Interviewer: The target is a VRR-NUC domain-containing protein from Eubacteriales: MRENVIERALRDAIKKQGGWCLKFVSPGTAGVPDRICLLPGGVIAFAELKAPGKHIKDGSLQEFWGKELDRMDFHWCEINTTEDAKALARYLGNLSRLRTGKEVSRRE

The starting binder is a nanobody, numbered sequentially along its chain: QVQLVESGGGLVQAEGSLRLSCLVSGDDFDLIFKGWYRQAPGKQREFVARISFGGGRSYADSVRGRFTISKDNSKKTLYLQMGSLQPEDTAVYYCRLRGIDSYWGQGTQVTVSS

The two are predicted to dock like this:
Amino acid sequence: MRENVIERALRDAIKKQGGWCLKFVSPGTAGVPDRICLLPGGVIAFAELKAPGKHIKDGSLQEFWGKELDRMDFHWCEINTTEDAKALARYLGNLSRLRTGKEVSRRE
Amino acid sequence: QVQLVESGGGLVQAEGSLRLSCLVSGDDFDLIFKGWYRQAPGKQREFVARISFGGGRSYADSVRGRFTISKDNSKKTLYLQMGSLQPEDTAVYYCRLRGIDSYWGQGTQVTVSS
Repeated sequence: MRENVIERALRDAIKKQGGWCLKFVSPGTAGVPDRICLLPGGVIAFAELKAPGKHIKDGSLQEFWGKELDRMDFHWCEINTTEDAKALARYLGNLSRLRTGKEVSRRE
Repeated sequence: QVQLVESGGGLVQAEGSLRLSCLVSGDDFDLIFKGWYRQAPGKQREFVARISFGGGRSYADSVRGRFTISKDNSKKTLYLQMGSLQPEDTAVYYCRLRGIDSYWGQGTQVTVSS
């Protein structure tokens, strides 16, 4: 499974939840997460995409930013499979519905 | 409503081991990001370990190689296996879940005697 398949799965799943999953770019700042997900109710999460079996390397700028986002209480995650991408989108969609007073999805 | 209950703390001699548990009740355990933090007297609460949504694990440099985070979805429980404990590991340990809000447990005391 390639990283671009995971990216498409996440983008499509977020859109089905009423949100947008966009490329996150910070000119002049290296190592920021690949994606930013935005859903109604002020729901925001950052996602780092990796091919299956690959993880963020110790000491990398990607690890630094992941730790910083966590320290500041932002949602941040590493996504390695299309199943995890769909599960993340369902989770964020449920958060969005809770914040906007809508019914929470019961799918597992 | 999400509630977190830590257990497994106590007094242990240096080089000893403890396993902390965090039982989660309420919302779906599988989809919430999970971690352990600690606070020593007079110090800021600091990150210890996190298990990410995708299963990646991350540790503070001071505990890397000695502590292991894990989870058991069927029991809705987060674990921290602590080995090679040293007096500087003495702290109140908190589990944390991240959803709409950050959820914290009440903490469990770990005391490591020299």

Where does it sit?

Designer: Across helices, loops and a strand. The target offers acidic Asp70 and Asp73, a strand from Trp76 to Ile79, and a hydrophobic surface around Tyr91 and Leu95. All structures and outcomes here are computed, not measured.

Interviewer: Is the interaction likely to be reinforced by mutating binder Arg98 to Leu and Ile100 to Phe?

Designer: No, likely left as is. In CDR3, Leu98 trades a salt bridge with target Asp70 for packing against His75, Cys77 and Tyr91, while Phe100 loses target Leu95 and Leu98. The pose shifts, adding contacts that may compensate. The parent sequence, our best so far, changes only when a variant improves on it.

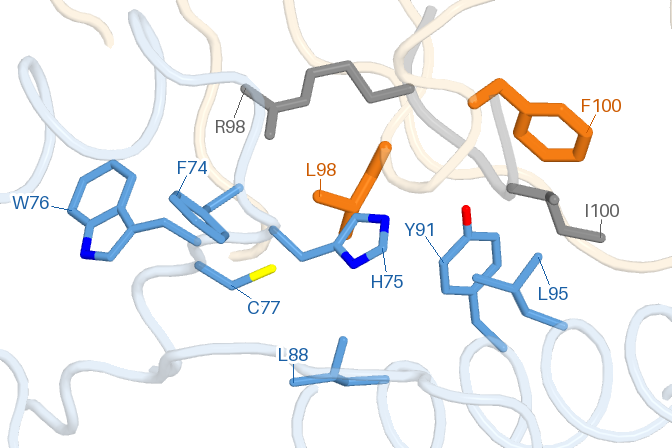
Arg98 to Leu and Ile100 to Phe near target His75 and Tyr91, with old side chains gray, new ones orange and target residues blue. Each close-up shows one of several predicted models, with close polar atoms joined by dashes; the text follows the consensus of the predictions, so the two can differ.

Interviewer: With Gly56 to His, Ile100 to Leu and Ser102 to Thr, is binding tightened or loosened?

Designer: Seemingly neither, as modelled. His56 in CDR2 gains a hydrogen bond to target Glu78, and the conservative CDR3 mutations preserve their contacts, but binder Arg98 loses its salt bridge.

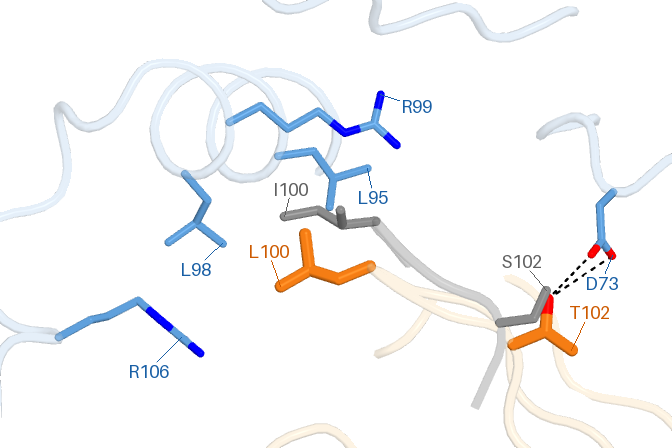
Ile100 to Leu and Ser102 to Thr, with target Asp73, Leu95 and Leu98.

Interviewer: Would Gly54 to Asp with Ser102 to Phe hurt how this binder sticks?

Designer: Yes, it's predicted to hurt. No reliable pose emerges, so explanations are tentative. Gly54 lies near target Glu78 and Asp84, which could repel aspartate, and phenylalanine cannot replace serine's hydrogen bond to target Asp73.

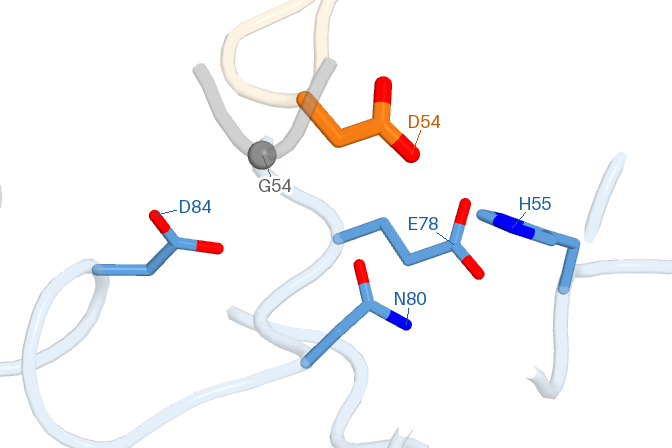
Gly54 to Asp, with target Glu78, Asn80 and Asp84.

Interviewer: Are Leu31 to Ile, Phe53 to Val and Gly54 to Asn likely to reinforce the interaction?

Designer: No, they likely undermine it, and the binder cannot be placed with confidence. In the parent sequence, Leu31 rests on target Ala87 and Tyr91, and Phe53 on target Asp84, Ala87 and Leu88. Valine may be too small there, though no mutation is isolated.

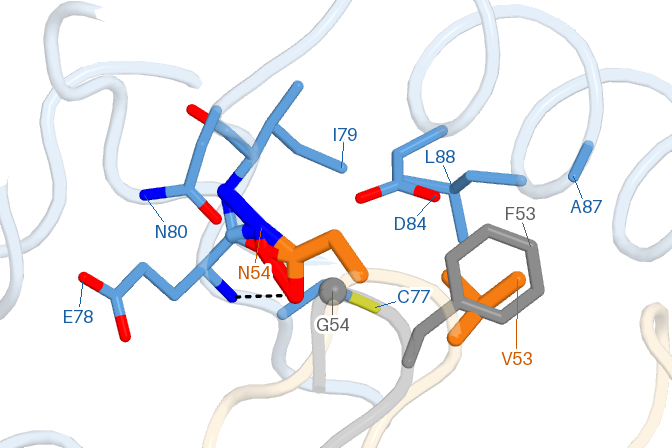
Gly54 to Asn and Phe53 to Val, with target Asp84, Ala87 and Leu88.

Interviewer: Do Leu31 to Phe and Arg98 to Leu tighten or loosen binding?

Designer: Neither, by the prediction. Position 31 in CDR1 loses its packing, and Leu98 exchanges arginine's polar bonds for contact with target His75 and Tyr91. In the shifted pose, binder Asp30 and Lys34 form salt bridges with target Arg90 and Asp70, respectively, perhaps offsetting this.

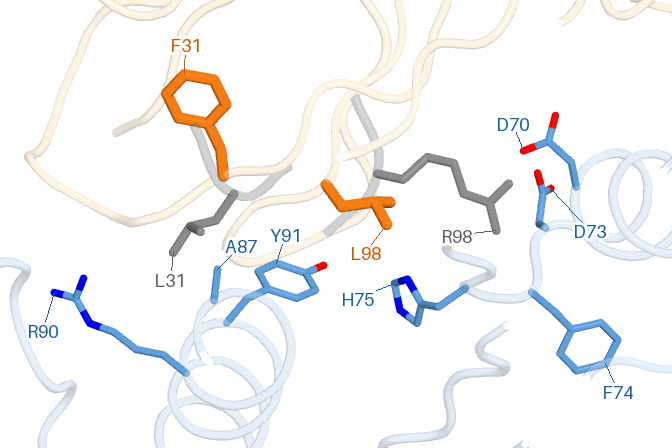
Arg98 to Leu and Leu31 to Phe, with target His75, Arg90 and Tyr91.

Interviewer: Would Gly99 to Ser hurt?

Designer: No, likely no real effect. This CDR3 backbone keeps its hydrogen bond to target Tyr91 and loses the one to His75, which seems dispensable.

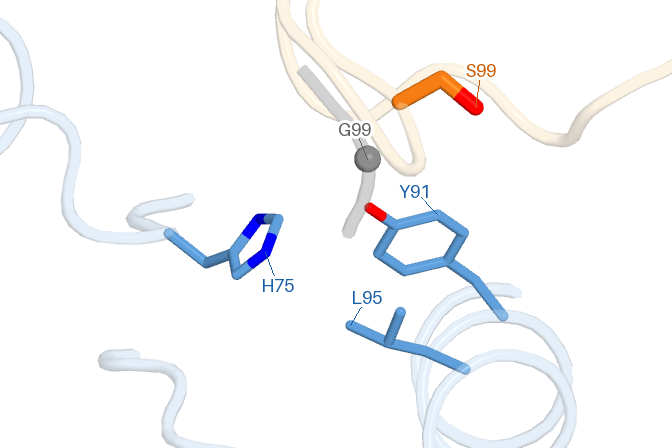
Gly99 to Ser, with target His75 and Tyr91.

Interviewer: Is Ile32 to Ala likely to reinforce the interaction?

Designer: No, likely left as is. Ile32 has no consistent target contact, and alanine only grazes target Tyr91, so little appears to be at stake.

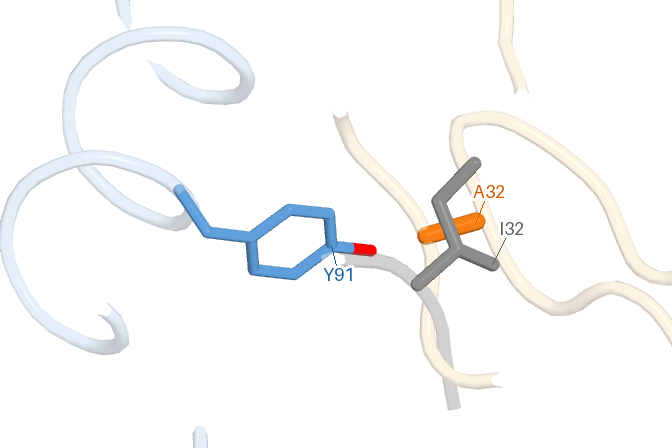
Ile32 to Ala, with target Tyr91.

Interviewer: With Leu31 to Glu and Gly54 to Leu, is binding tightened or loosened?

Designer: Seemingly neither, in the model. The pose moves, and Glu31 swaps hydrophobic packing for a salt bridge to target Arg90 and a hydrogen bond to Asn94. Leu54 lies against target Cys77, Asp84 and Ala87, where glycine offered little. The changes may balance.

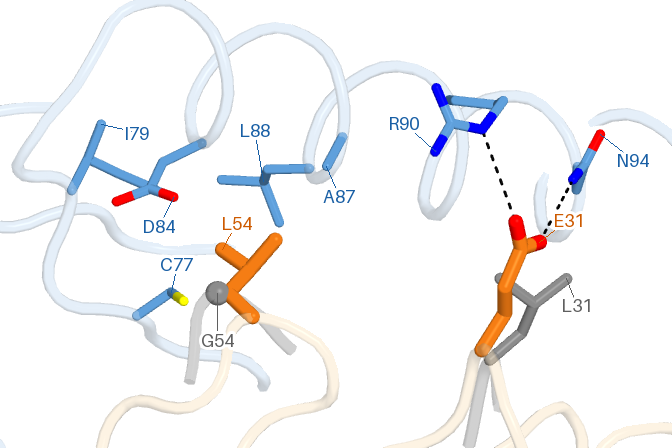
Gly54 to Leu and Leu31 to Glu near target Asp84 and Arg90, with the old binder laid onto the new pose.

Interviewer: Would Gly54 to Asn with Ser58 to Leu hurt how it sticks?

Designer: No, it's predicted to help, actually. Both CDR2 positions previously only brushed the target. In a shifted pose, Asn54 hydrogen-bonds to target Asn80, Asp84 and the Glu78 backbone, plausibly because a neutral amide suits acidic surroundings. Leu58 packs against target Glu63 and Lys67. Binder Asp61 also pairs with that lysine, although it nears the like-charged Glu63. Both mutations enter the parent sequence.

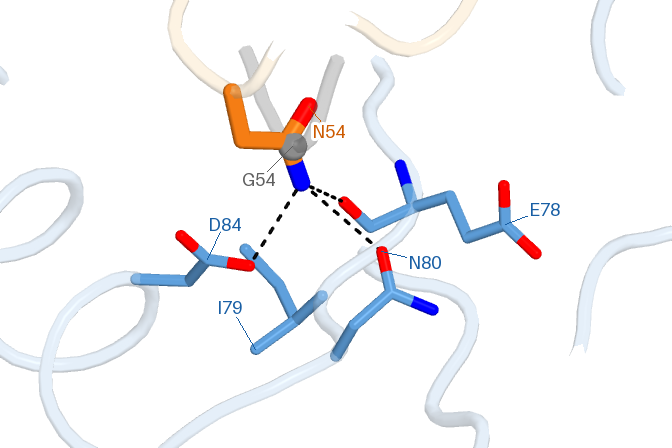
Gly54 to Asn, with target Glu78, Asn80 and Asp84.

Interviewer: Is the interaction likely to be reinforced by Leu31 to Phe, Gly56 to His and Arg98 to Leu?

Designer: Yes, likely reinforced. Where glycine made no lasting contact, the polar ring of His56 hydrogen-bonds to target His55 and Asn80 and leans on Glu78. Leu98 gives up a salt bridge with target Asp73 but still packs there and against His75. Phe31 touches target Tyr91 more lightly than leucine did. Their contributions cannot be separated, and all three are carried forward.

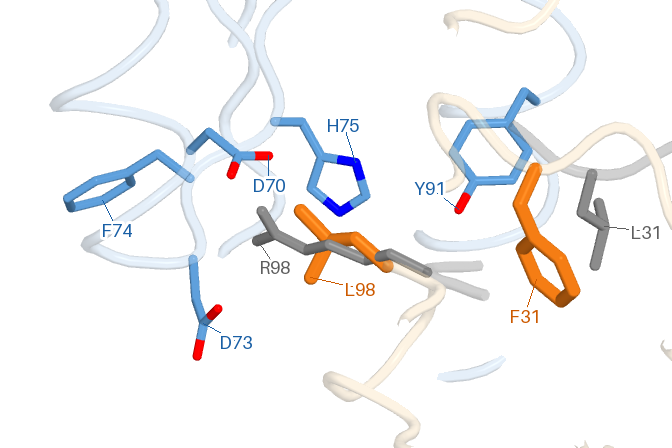
Arg98 to Leu and Leu31 to Phe, with target Asp73, His75 and Tyr91.

Interviewer: Do Phe53 to Leu and Asn54 to Glu tighten or loosen binding?

Designer: They loosen it greatly, by the look of the prediction, leaving no dependable pose. Phe53 covers target Cys77, Ile79, Asp84 and Ala87 in the parent sequence. Leucine may fill that space poorly, while glutamate replaces a hydrogen-bond donor with negative charge beside target Asp84.

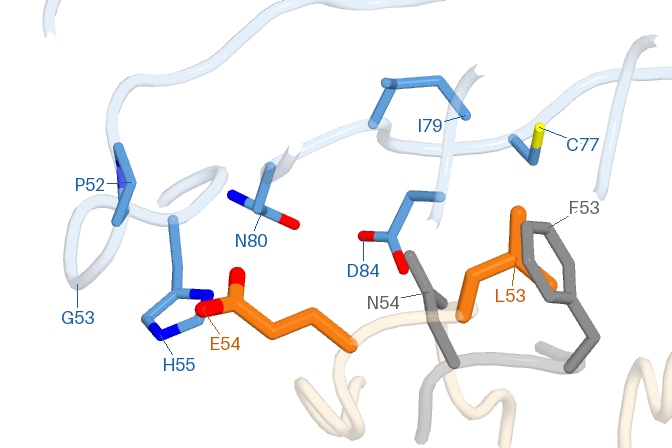
Asn54 to Glu and Phe53 to Leu, with target Cys77, Ile79 and Asp84.

Interviewer: Would His56 to Lys hurt?

Designer: No, likely no real effect. Lysine loses target His55 but keeps the Glu78 packing and Asn80 hydrogen bond, suggesting the ring is optional.

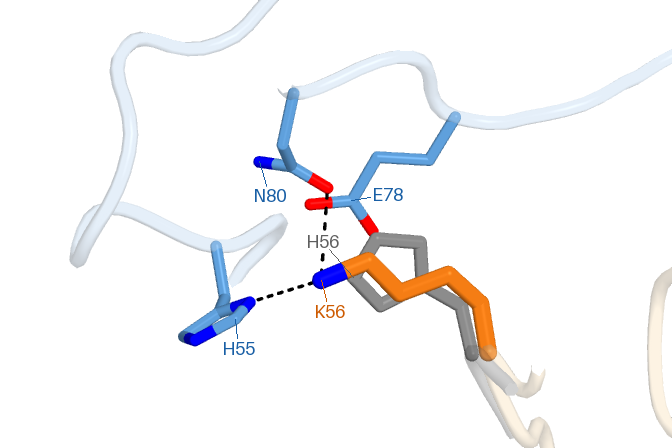
His56 to Lys, with target His55, Glu78 and Asn80.

Interviewer: Are Arg50 to Trp, Ser52 to Trp and binder Leu98 to Gln likely to reinforce the interaction?

Designer: No, they likely undermine it severely. Both CDR2 tryptophans add packing around target Trp76, but Arg50's salt bridge to target Asp70 and its bond to the Trp76 backbone vanish. Gln98 loses leucine's packing, and binder Asn54 loses two hydrogen bonds while gaining one. Extra bulk apparently cannot repay those losses.

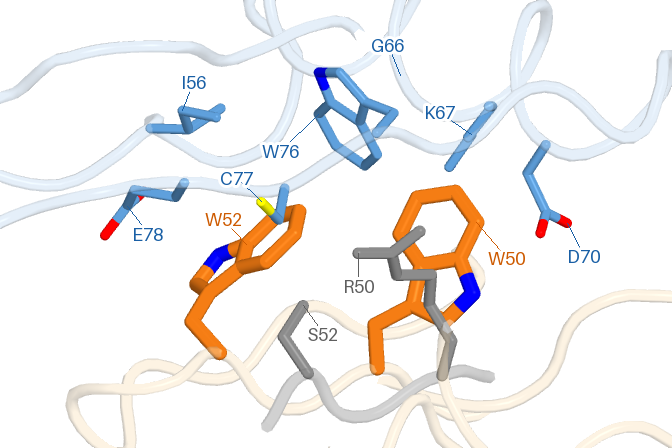
Arg50 to Trp and Ser52 to Trp, with target Asp70, Trp76 and Glu78.

Interviewer: With Ser102 to Thr, is binding tightened or loosened?

Designer: Tightened, as modelled. In this parent sequence, serine hardly reaches target Asp73, whereas threonine hydrogen-bonds to it and packs against it, perhaps because the added methyl orients the hydroxyl. Binder Phe33 and Ile100 also find new packing. The earlier variant containing Thr102 came out level, but there serine already made that bond. Thr102 is kept.

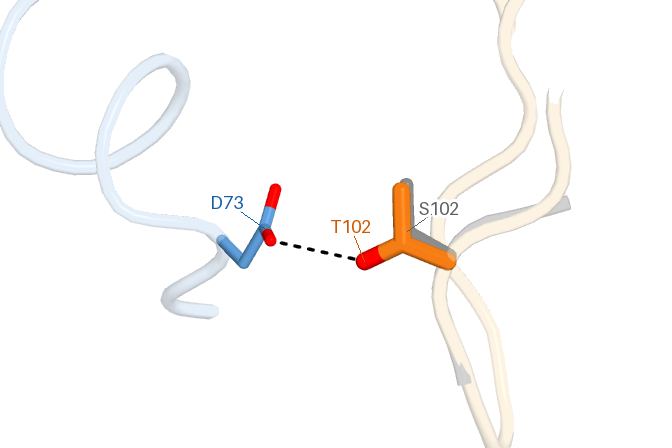
Ser102 to Thr, with target Asp73.

Interviewer: Would binder Leu98 to Phe hurt how it sticks?

Designer: Yes, it's predicted to hurt badly. Leucine's packing against target Asp73 and His75 gives way to a glancing contact with Tyr91, and binder Arg96 loses its salt bridge and hydrogen bond to target Asp70. The rigid ring probably fits poorly where flexible arginine and leucine are accommodated.

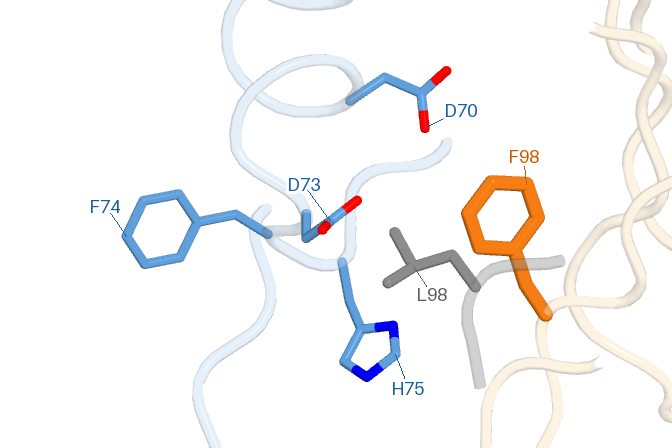
Binder Leu98 to Phe, with target Asp70, Asp73 and His75.

Interviewer: Is the interaction likely to be reinforced by Ile32 to Ala and Gly99 to Ser?

Designer: No, likely left as is. Either residue at 32 just skims target Tyr91. Ser99 gains a backbone hydrogen bond to target His75, while binder Phe53 loses target Cys77.

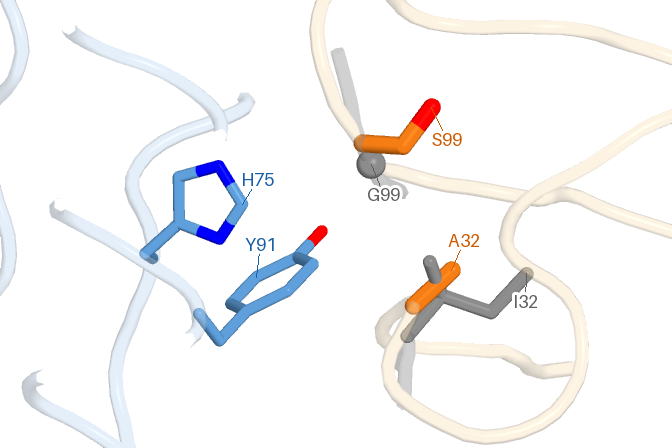
Gly99 to Ser and Ile32 to Ala, with target His75 and Tyr91.

Interviewer: Do Phe33 to Leu and Ile100 to Thr tighten or loosen binding?

Designer: They're expected to loosen it sharply. Phe33 in CDR1 spans target His75, Trp76 and Cys77, and Ile100 meets target Leu95 and Leu98. Their smaller replacements make only faint contact, and binder Arg96 loses its salt bridge to target Asp70.

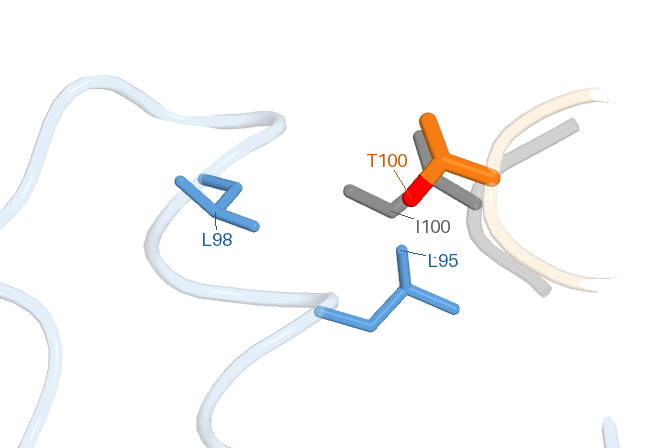
Ile100 to Thr, with target Leu95 and Leu98.

Interviewer: Would Phe33 to Ser, Gly99 to Ser and Ile100 to Leu hurt?

Designer: No, likely no real effect. Ser33 replaces ring packing with a hydrogen bond to target Asp70, Ser99's backbone bonds to target His75, and Leu100 moves from the target's leucines to its Arg99. Binder Ile32 picks up target Cys77 and Leu88. So Phe33 seems replaceable when other contacts compensate.

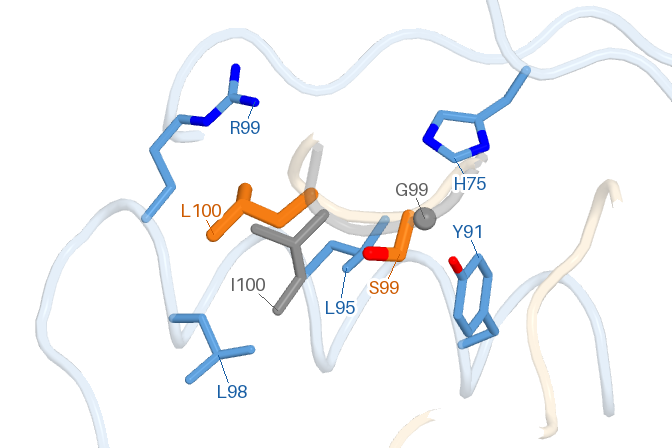
Ile100 to Leu and Gly99 to Ser, with target His75, Leu95 and Arg99.

Interviewer: Which design comes out best?

Designer: The one carrying Phe31, Asn54, His56, Leu58, Leu98 and Thr102, predicted to bind far better than the start, with a confidently modelled interface: QVQLVESGGGLVQAEGSLRLSCLVSGDDFDFIFKGWYRQAPGKQREFVARISFNGHRLYADSVRGRFTISKDNSKKTLYLQMGSLQPEDTAVYYCRLLGIDTYWGQGTQVTVSS

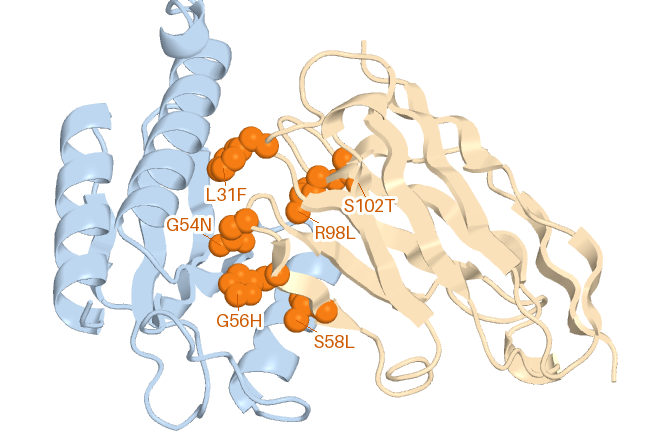
The final complex, with the target pale blue, the binder pale orange and side chains that differ from the start as orange spheres.

Interviewer: What does this target want from a binder?

Designer: The predictions favor hydrogen-bond donors and positive charges facing its acids: binder Asn54 at target Asp84, Thr102 at Asp73, Arg50 and Arg96 at Asp70, and histidine or lysine at 56 beside Glu78. Hydrophobic packing comes from binder Phe31, Phe33, Phe53, Leu58, Leu98 and Ile100, while positions 32 and 99 tolerate the small residues tried.

The clearest thing to avoid is phenylalanine at binder position 98. The predictions also lean against acids at 54, smaller aliphatic residues at 53, tryptophans at 50 and 52, and Leu33 with Thr100, though that evidence comes only from combined mutations.